# Mutations in a minibinder against a Tyr recombinase domain-containing protein

Target, a Tyr recombinase domain-containing protein: MVEDNPVAALLEERRRDRLGPRPAGGTAPQRLPAVLMRDEQRELLDRVKRSKNSTSLRDHASIALILATGVRCDEVCSLKLQHLDLAYRRLRVVGKGNKERQIVFEHAPDVIGVIETWLEDRASLLKWLGLEVDYLFVSRTGRAMTSSLVYQQVSKYICLAGLQNRISQKGAHVLRHTATSIMFACHVPILQIRENLGHGELTTTQIYAHLLPQERMVAGSVS

Starting binder, 64 residues: MESKFEKKQMSRYILSDDDNDGEPFSAETLKKLIEELKKYYDPGSSEFFKIYEKLKKLLEKAEK

Structure prediction before any mutation:
Amino acid sequence: MVEDNPVAALLEERRRDRLGPRPAGGTAPQRLPAVLMRDEQRELLDRVKRSKNSTSLRDHASIALILATGVRCDEVCSLKLQHLDLAYRRLRVVGKGNKERQIVFEHAPDVIGVIETWLEDRASLLKWLGLEVDYLFVSRTGRAMTSSLVYQQVSKYICLAGLQNRISQKGAHVLRHTATSIMFACHVPILQIRENLGHGELTTTQIYAHLLPQERMVAGSVS
Amino acid sequence: MESKFEKKQMSRYILSDDDNDGEPFSAETLKKLIEELKKYYDPGSSEFFKIYEKLKKLLEKAEK
Repeated sequence: MVEDNPVAALLEERRRDRLGPRPAGGTAPQRLPAVLMRDEQRELLDRVKRSKNSTSLRDHASIALILATGVRCDEVCSLKLQHLDLAYRRLRVVGKGNKERQIVFEHAPDVIGVIETWLEDRASLLKWLGLEVDYLFVSRTGRAMTSSLVYQQVSKYICLAGLQNRISQKGAHVLRHTATSIMFACHVPILQIRENLGHGELTTTQIYAHLLPQERMVAGSVS
Repeated sequence: MESKFEKKQMSRYILSDDDNDGEPFSAETLKKLIEELKKYYDPGSSEFFKIYEKLKKLLEKAEK
């Protein structure tokens, strides 16, 4: 009887990579993606919570959702209310090539309250503006957000948290990599992690890096 | 409940200067918000005056 252990499967995949043919070449070694450590996740979220921006409730909800699900910036912009099921912690996403996937985020139950708080604020904002829109995240004028705006807000909070020297200006990518680490640390099955992230390869190196010691990978509260 | 929360939300979204989501409110929207302001605040209150003056300044910019 073989236990379906995702760690064992990853280590076996890594063993096969070491024994396979190695191309001759001068290609530089692929760097491990930057991820936020637990203290950095806490600091980022604390800065969002303390923000005096008018949009701080939206900013908190969108960052927390990215950390819970690993969605990309452009995917965040297109999310709709009907795609989110808070009761079952599911999110349906239409990704590259119009391919749908269902993300499960049962490992991050604290995100529910953060999103519910934003939804209350969103309802008040849209009532004020006299608008009815189905996008989950809207600008303060009631329009769909752009990926550029999401990048700008994430970069701003990374800077406010004092992380800009360790984390490059591509902060939204760091949040997605961090979400992957959180899922591994919460023992989300690797097949579900791949489904959550969509049709992209988790490289063997990235999988191995996310299995590093627990104090580095321990899931933080996304709220 | 909702009215108190809605007043706090109106004040927050209008009085904040520093976080432009990339586009200003339209003149049409601002005129609507000025009209709606009377539903939430006593026109004689300092809170009304503060928000009203800000909305008027924003409307002036939008109509240029």

All structures and binding effects below were computed, not measured.

## Step 1: Asp18→Pro

The Asp18→Pro variant was predicted to bind worse than the starting design, which remained the baseline. Asp18, in a binder loop, had only grazed target Asn53. The variant could not be placed reliably on the target, and so marginal a contact did not explain the loss.

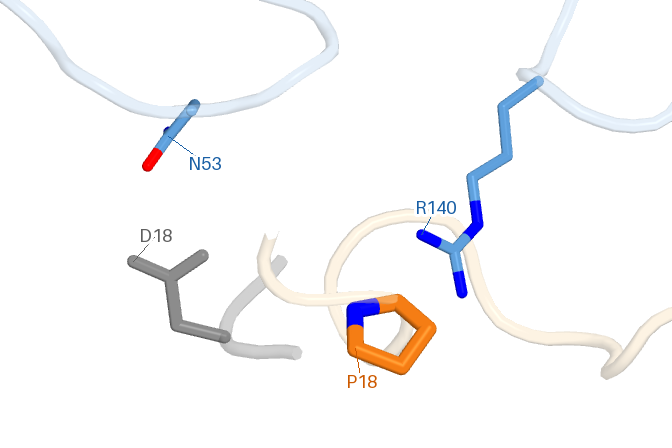
Asp18→Pro overlaid on the earlier pose near target Asn53 and Arg140, with the old side chain gray, the new one orange and target residues blue. Throughout, dashed lines are the polar contacts of just the one model drawn; the discussion ignores those that don't recur across predictions.

## Step 2: Phe5→Arg + Asp19→Leu + Asp21→Trp + Lys32→Ser

The binder bearing Phe5→Arg + Asp19→Leu + Asp21→Trp + Lys32→Ser was predicted to bind far worse and was dropped. Its position on the target was uncertain. Binder Asp19 and Lys32 had been peripheral, whereas Phe5 had rested against target Glu120, Asp121 and Ser124. Binder Asp21 had formed a salt bridge with target Arg58 and a hydrogen bond to the Arg140 backbone. Replacing that small anion with a bulky ring was a plausible cause, though not isolated.

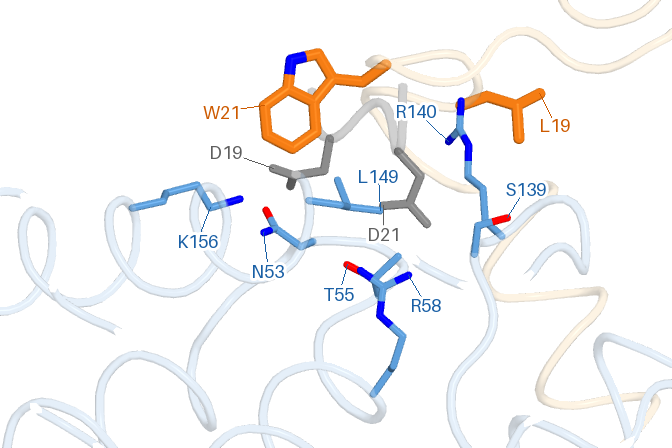
Asp21→Trp and Asp19→Leu overlaid on the earlier pose near target Asn53, Arg58 and Arg140.

## Step 3: Phe5→Gln + Gln9→Asn + Phe25→Ile + Tyr40→Val

Swapping in Phe5→Gln + Gln9→Asn + Phe25→Ile + Tyr40→Val gave a weaker predicted binder, with no dependable docked structure, and the baseline stood. Gln9, in the binder's first helix, had hydrogen-bonded to target Asp121, and loop residue Phe25 had lain against target Leu129, Arg140 and Thr141. Binder Tyr40 had merely brushed target Trp128. A shorter amide and the loss of aromatic surface could each have contributed.

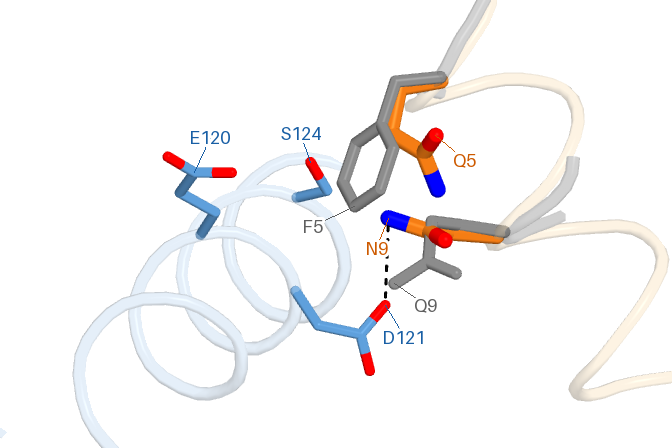
Gln9→Asn and Phe5→Gln beside target Glu120, Asp121 and Ser124.

## Step 4: Glu23→Val

Introducing Glu23→Val loosened the predicted grip, and the mutation was discarded. In the binder loop, Glu23 had made a hydrogen bond to target Thr141 and a salt bridge with Arg143. Valine's side chain could supply neither, which probably explained the loss, although the variant's binding mode was unresolved.

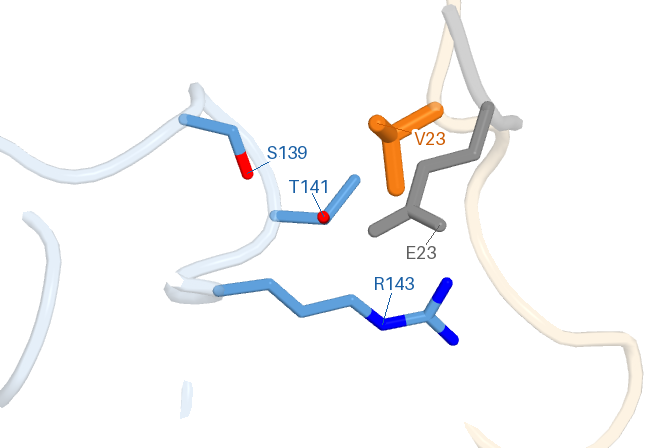
Glu23→Val beside target Ser139, Thr141 and Arg143.

## Step 5: Glu6→Asp + Lys7→Leu + Asp19→Ser + Lys32→Arg

Modelled in complex, the Glu6→Asp + Lys7→Leu + Asp19→Ser + Lys32→Arg variant appeared a far stronger binder and became the baseline. Lys32, in the binder's second helix, had scarcely reached the target. Arg32 hydrogen-bonded to the backbone of target Lys127, Trp128 and Leu129, where a helix ends and exposed carbonyls suit a guanidinium group.

Binder Ser19 gained a hydrogen bond to target Lys156. Position 6 traded its salt bridge with target Lys127 for contact with Trp128, which the new Leu7 also grazed. Binder Gln9 added a hydrogen bond to target Ser124. No single mutation could be credited.

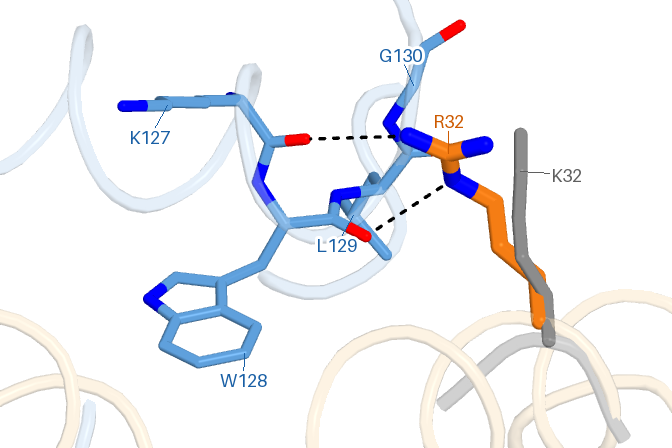
Lys32→Arg beside target Lys127, Trp128, Leu129 and Gly130.

## Step 6: Asp18→Pro

On the new baseline, the Asp18→Pro variant was predicted to bind better and was carried forward. Both aspartate and proline lay against target Arg140. The changes came elsewhere: the backbones of binder Arg12 and Tyr13 gained hydrogen bonds to target Ser54, while binder Asn20 lost one to Lys156. Proline restricts the backbone and may have favored a useful loop shape here. Given its opposite effect in step 1, any such benefit evidently depended on the surrounding sequence.

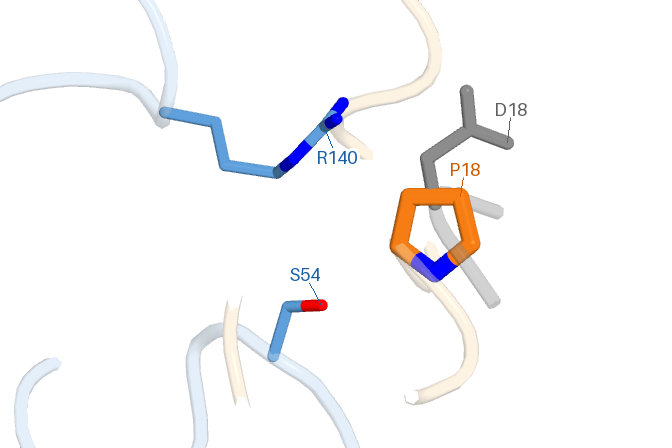
Asp18→Pro beside target Ser54 and Arg140.

## Step 7: Gln9→Met + Tyr13→Phe + Asp21→Leu + Phe25→Asn

The binder bearing Gln9→Met + Tyr13→Phe + Asp21→Leu + Phe25→Asn was expected to bind far worse and was rejected. No reliable complex emerged. The mutations removed the polar groups linking binder Gln9 and Tyr13 to target Asp121, the charge pairing binder Asp21 with target Arg58, and the ring covering target Leu129. Any of these losses could have mattered.

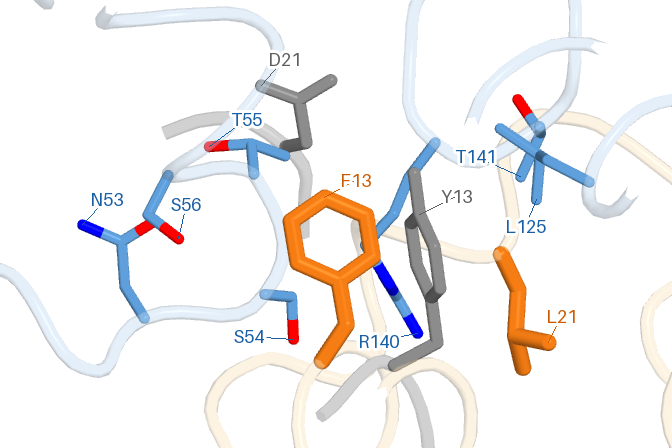
Tyr13→Phe and Asp21→Leu overlaid on the earlier pose near target Ser54, Leu125 and Arg140.

## Step 8: Asn20→Glu

Swapping in Asn20→Glu left a weaker predicted binder, so asparagine was kept. This loop residue had touched target Gln152. Glutamate instead met target Asn53 and hydrogen-bonded to Thr55, but sat close to the like-charged Asp59. The backbone bonds from binder Arg12 and Tyr13 to target Ser54 disappeared, suggesting that repulsion or a shifted loop outweighed the new bond.

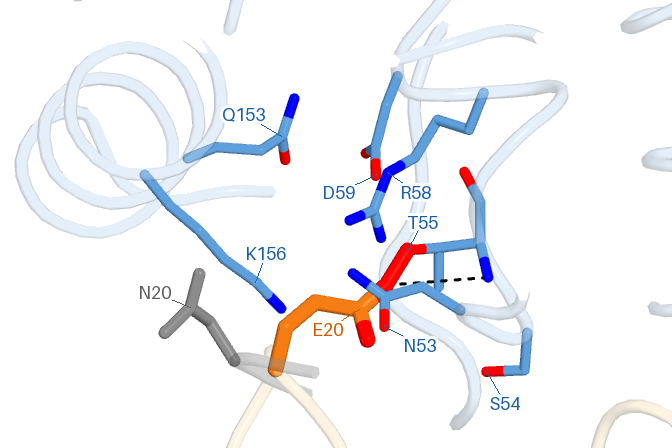
Asn20→Glu beside target Asn53, Thr55 and Asp59.

## Step 9: Met10→Ile

Grafting Met10→Ile onto the baseline improved its predicted grip, and the variant became the new baseline. Both side chains rested on target Trp128 from the binder's first helix, so the contacts did not explain the gain. The less flexible isoleucine may simply have fitted the indole ring better.

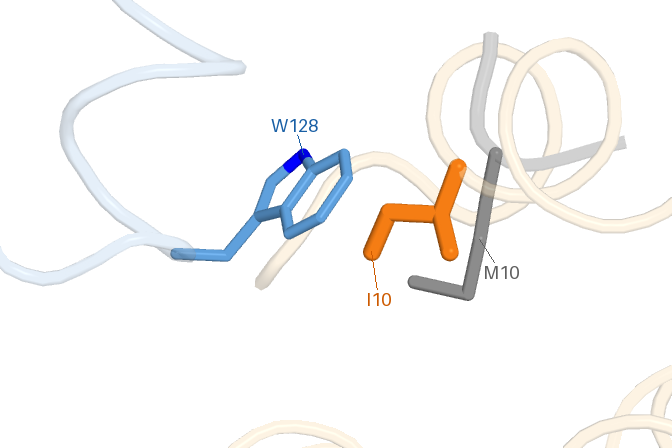
Met10→Ile beside target Trp128.

## Step 10: Glu2→Val

The modelled Glu2→Val variant appeared a weaker binder and was not retained. Neither residue, near the binder's N-terminus, made a persistent target contact. Hydrogen bonds from binder Gln9 to the target Asp121 backbone and from binder Ser19 to target Lys156 were lost, but the link to this distant mutation was unclear.

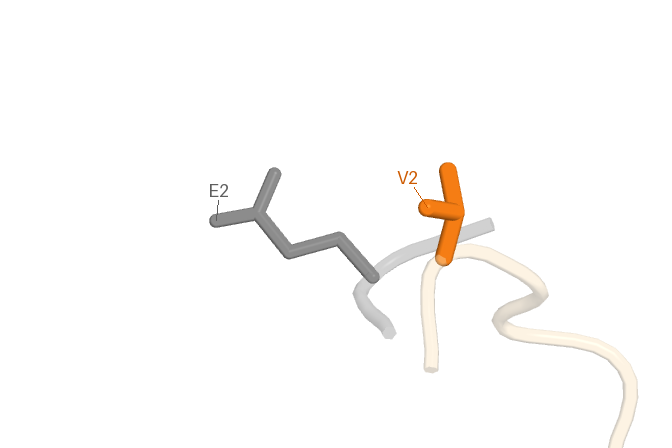
Glu2→Val, with the old binder overlaid on the new pose and no target residue close enough to draw.

## Step 11: Thr29→Gln

The Thr29→Gln variant was predicted to bind about as well, and the baseline was unchanged. In the binder's second helix, threonine had lain against target Trp128 and Leu129, whereas the longer glutamine hydrogen-bonded to the Thr141 backbone. Elsewhere, binder Arg32 gained a bond to the target Lys127 backbone, while binder Gln9 and Tyr13 lost contact with target Trp128. Gains and losses apparently balanced.

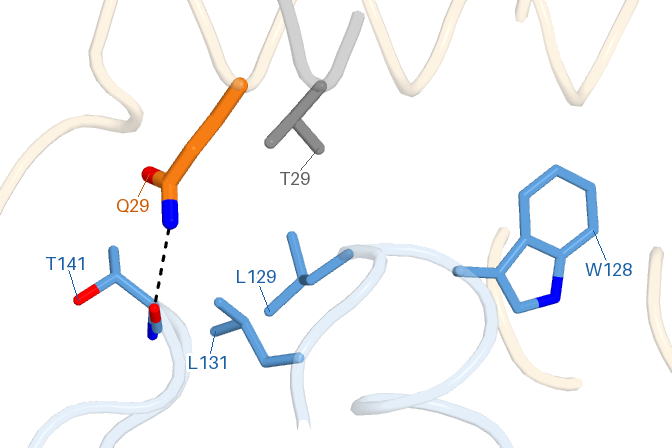
Thr29→Gln beside target Trp128, Leu129 and Thr141.

## Step 12: Leu33→Gly

The binder bearing Leu33→Gly was predicted to hold the target far less well and was dropped. Leucine had pressed against target Trp128, which glycine hardly reached. Binder Ile14 picked up contact with that ring, but Gln9 lost its hydrogen bonds to target Asp121 and Trp128. Glycine probably left a hydrophobic gap and may also have destabilized the second helix.

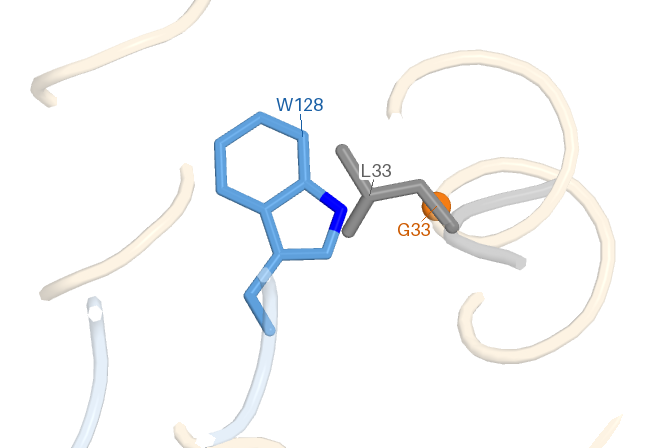
Leu33→Gly beside target Trp128.

## Step 13: Tyr13→Gln

Swapping in Tyr13→Gln produced a far weaker predicted binder with no settled position on the target, so tyrosine stayed. From the first helix, Tyr13 had contacted target Ser54, Leu125, Trp128 and Arg140 while hydrogen-bonding to Asp121. Glutamine can also form hydrogen bonds, but presumably lacked the reach and broad ring surface to fill this site.

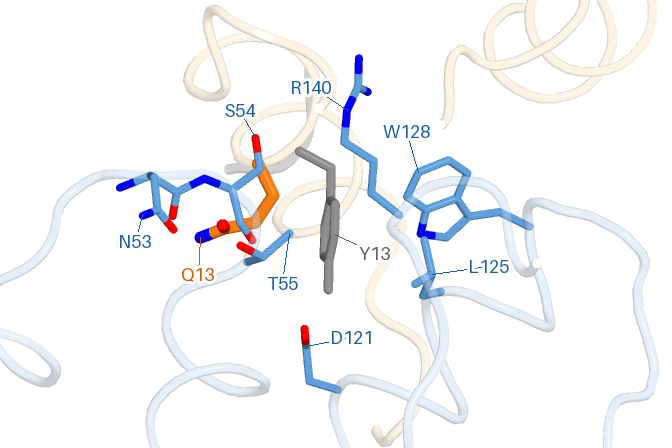
Tyr13→Gln overlaid on the earlier pose near target Ser54, Asp121, Leu125, Trp128 and Arg140.

## Step 14: Asn20→Leu

Introducing Asn20→Leu left the predicted grip about the same, and it was not adopted. Asparagine had touched target Leu149 in this baseline, and leucine extended that contact to Gln152, Gln153 and Lys156. The added neighbors were polar and may have offered leucine little. Together with step 8, this suggested that the position tolerated a neutral replacement better than an acidic one.

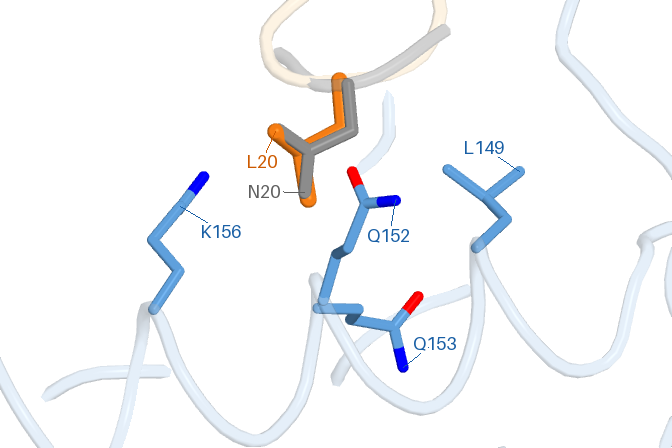
Asn20→Leu beside target Leu149, Gln152, Gln153 and Lys156.

## Step 15: Ser19→Tyr

In the modelled complex, the Ser19→Tyr variant appeared a weaker binder, and serine was retained. It had sat against target Asn53 and hydrogen-bonded to Lys156, both of which tyrosine only skimmed. Binder Ser16 and Asp17 also lost bonds to the backbone of target Lys52 and Ser54, respectively, and binder Pro18 left target Arg140. The large ring seemed to have displaced the loop.

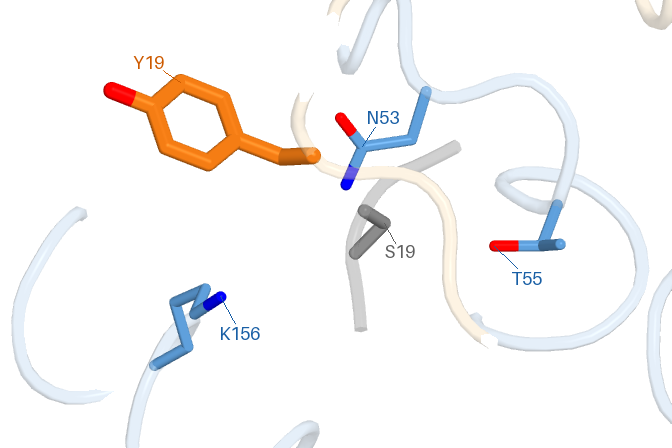
Ser19→Tyr beside target Asn53, Thr55 and Lys156.

## Step 16: Tyr13→Pro

The Tyr13→Pro variant was predicted to bind far worse, could not be docked with certainty, and was rejected. Like glutamine, proline removed the aromatic ring spanning target Leu125, Trp128 and Arg140, and the hydroxyl available to Asp121. That shared loss was the likely cause, perhaps compounded by distortion of the first helix.

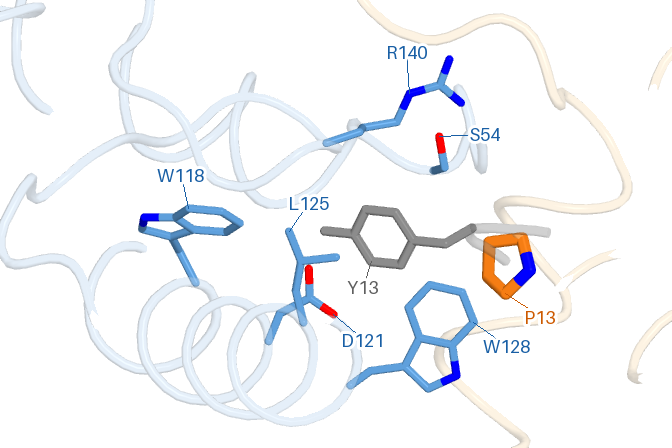
Tyr13→Pro overlaid on the earlier pose near target Asp121, Leu125, Trp128 and Arg140.

## Step 17: Asp17→Ser

The binder bearing Asp17→Ser was expected to bind worse, and the baseline stood. Serine kept this loop position's backbone-to-backbone hydrogen bond with target Ser54, but a further bond from the binder backbone to that residue was lost. The aspartate may have helped shape the loop, though the contacts did not establish this.

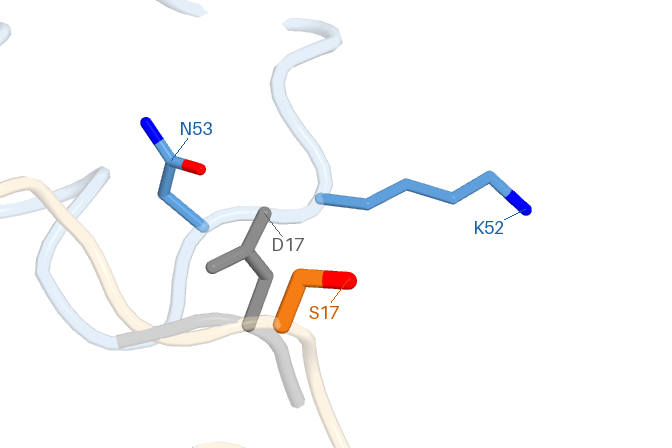
Asp17→Ser beside target Lys52 and Asn53.

## The resulting design

The best design came from step 9 and carried Glu6→Asp + Lys7→Leu + Met10→Ile + Asp18→Pro + Asp19→Ser + Lys32→Arg. It was predicted to bind far better than the starting design, through a confidently modelled interface.

Final binder: MESKFDLKQISRYILSDPSNDGEPFSAETLKRLIEELKKYYDPGSSEFFKIYEKLKKLLEKAEK

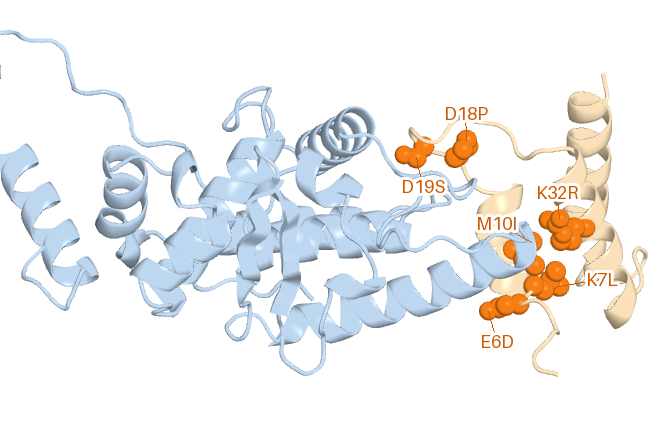
The final complex, with the target pale blue, the binder pale orange and side chains that differ from the start as orange spheres.

## What the target wants from a binder

The predictions favored hydrophobic cover over target Trp128 and Leu129, supplied by binder Phe5, Ile10, Phe25 and Leu33. They strongly favored tyrosine at binder position 13, combining ring contact with a hydrogen bond to target Asp121. That acid also engaged binder Gln9 and Arg12, while binder Arg32 bonded to the target Leu129 backbone.

In the binder loop, the models favored acids at positions 21 and 23, facing target Arg58 and Arg143, and a small polar residue at 19 for target Lys156. Asp17 and, in the improved background, Pro18 suited the stretch running along target Lys52 to Ser54. Support for binder positions 5, 9, 21, 25 and 32 came only from contacts and combined mutations, and position 12 was never varied.

The predictions argued against losing the ring at binder position 13, or placing glycine at 33, valine at 2 or 23, a bulky ring at 19, or glutamate at 20 near target Asp59. New contacts alone, as at positions 20 and 29, did not ensure better predicted binding.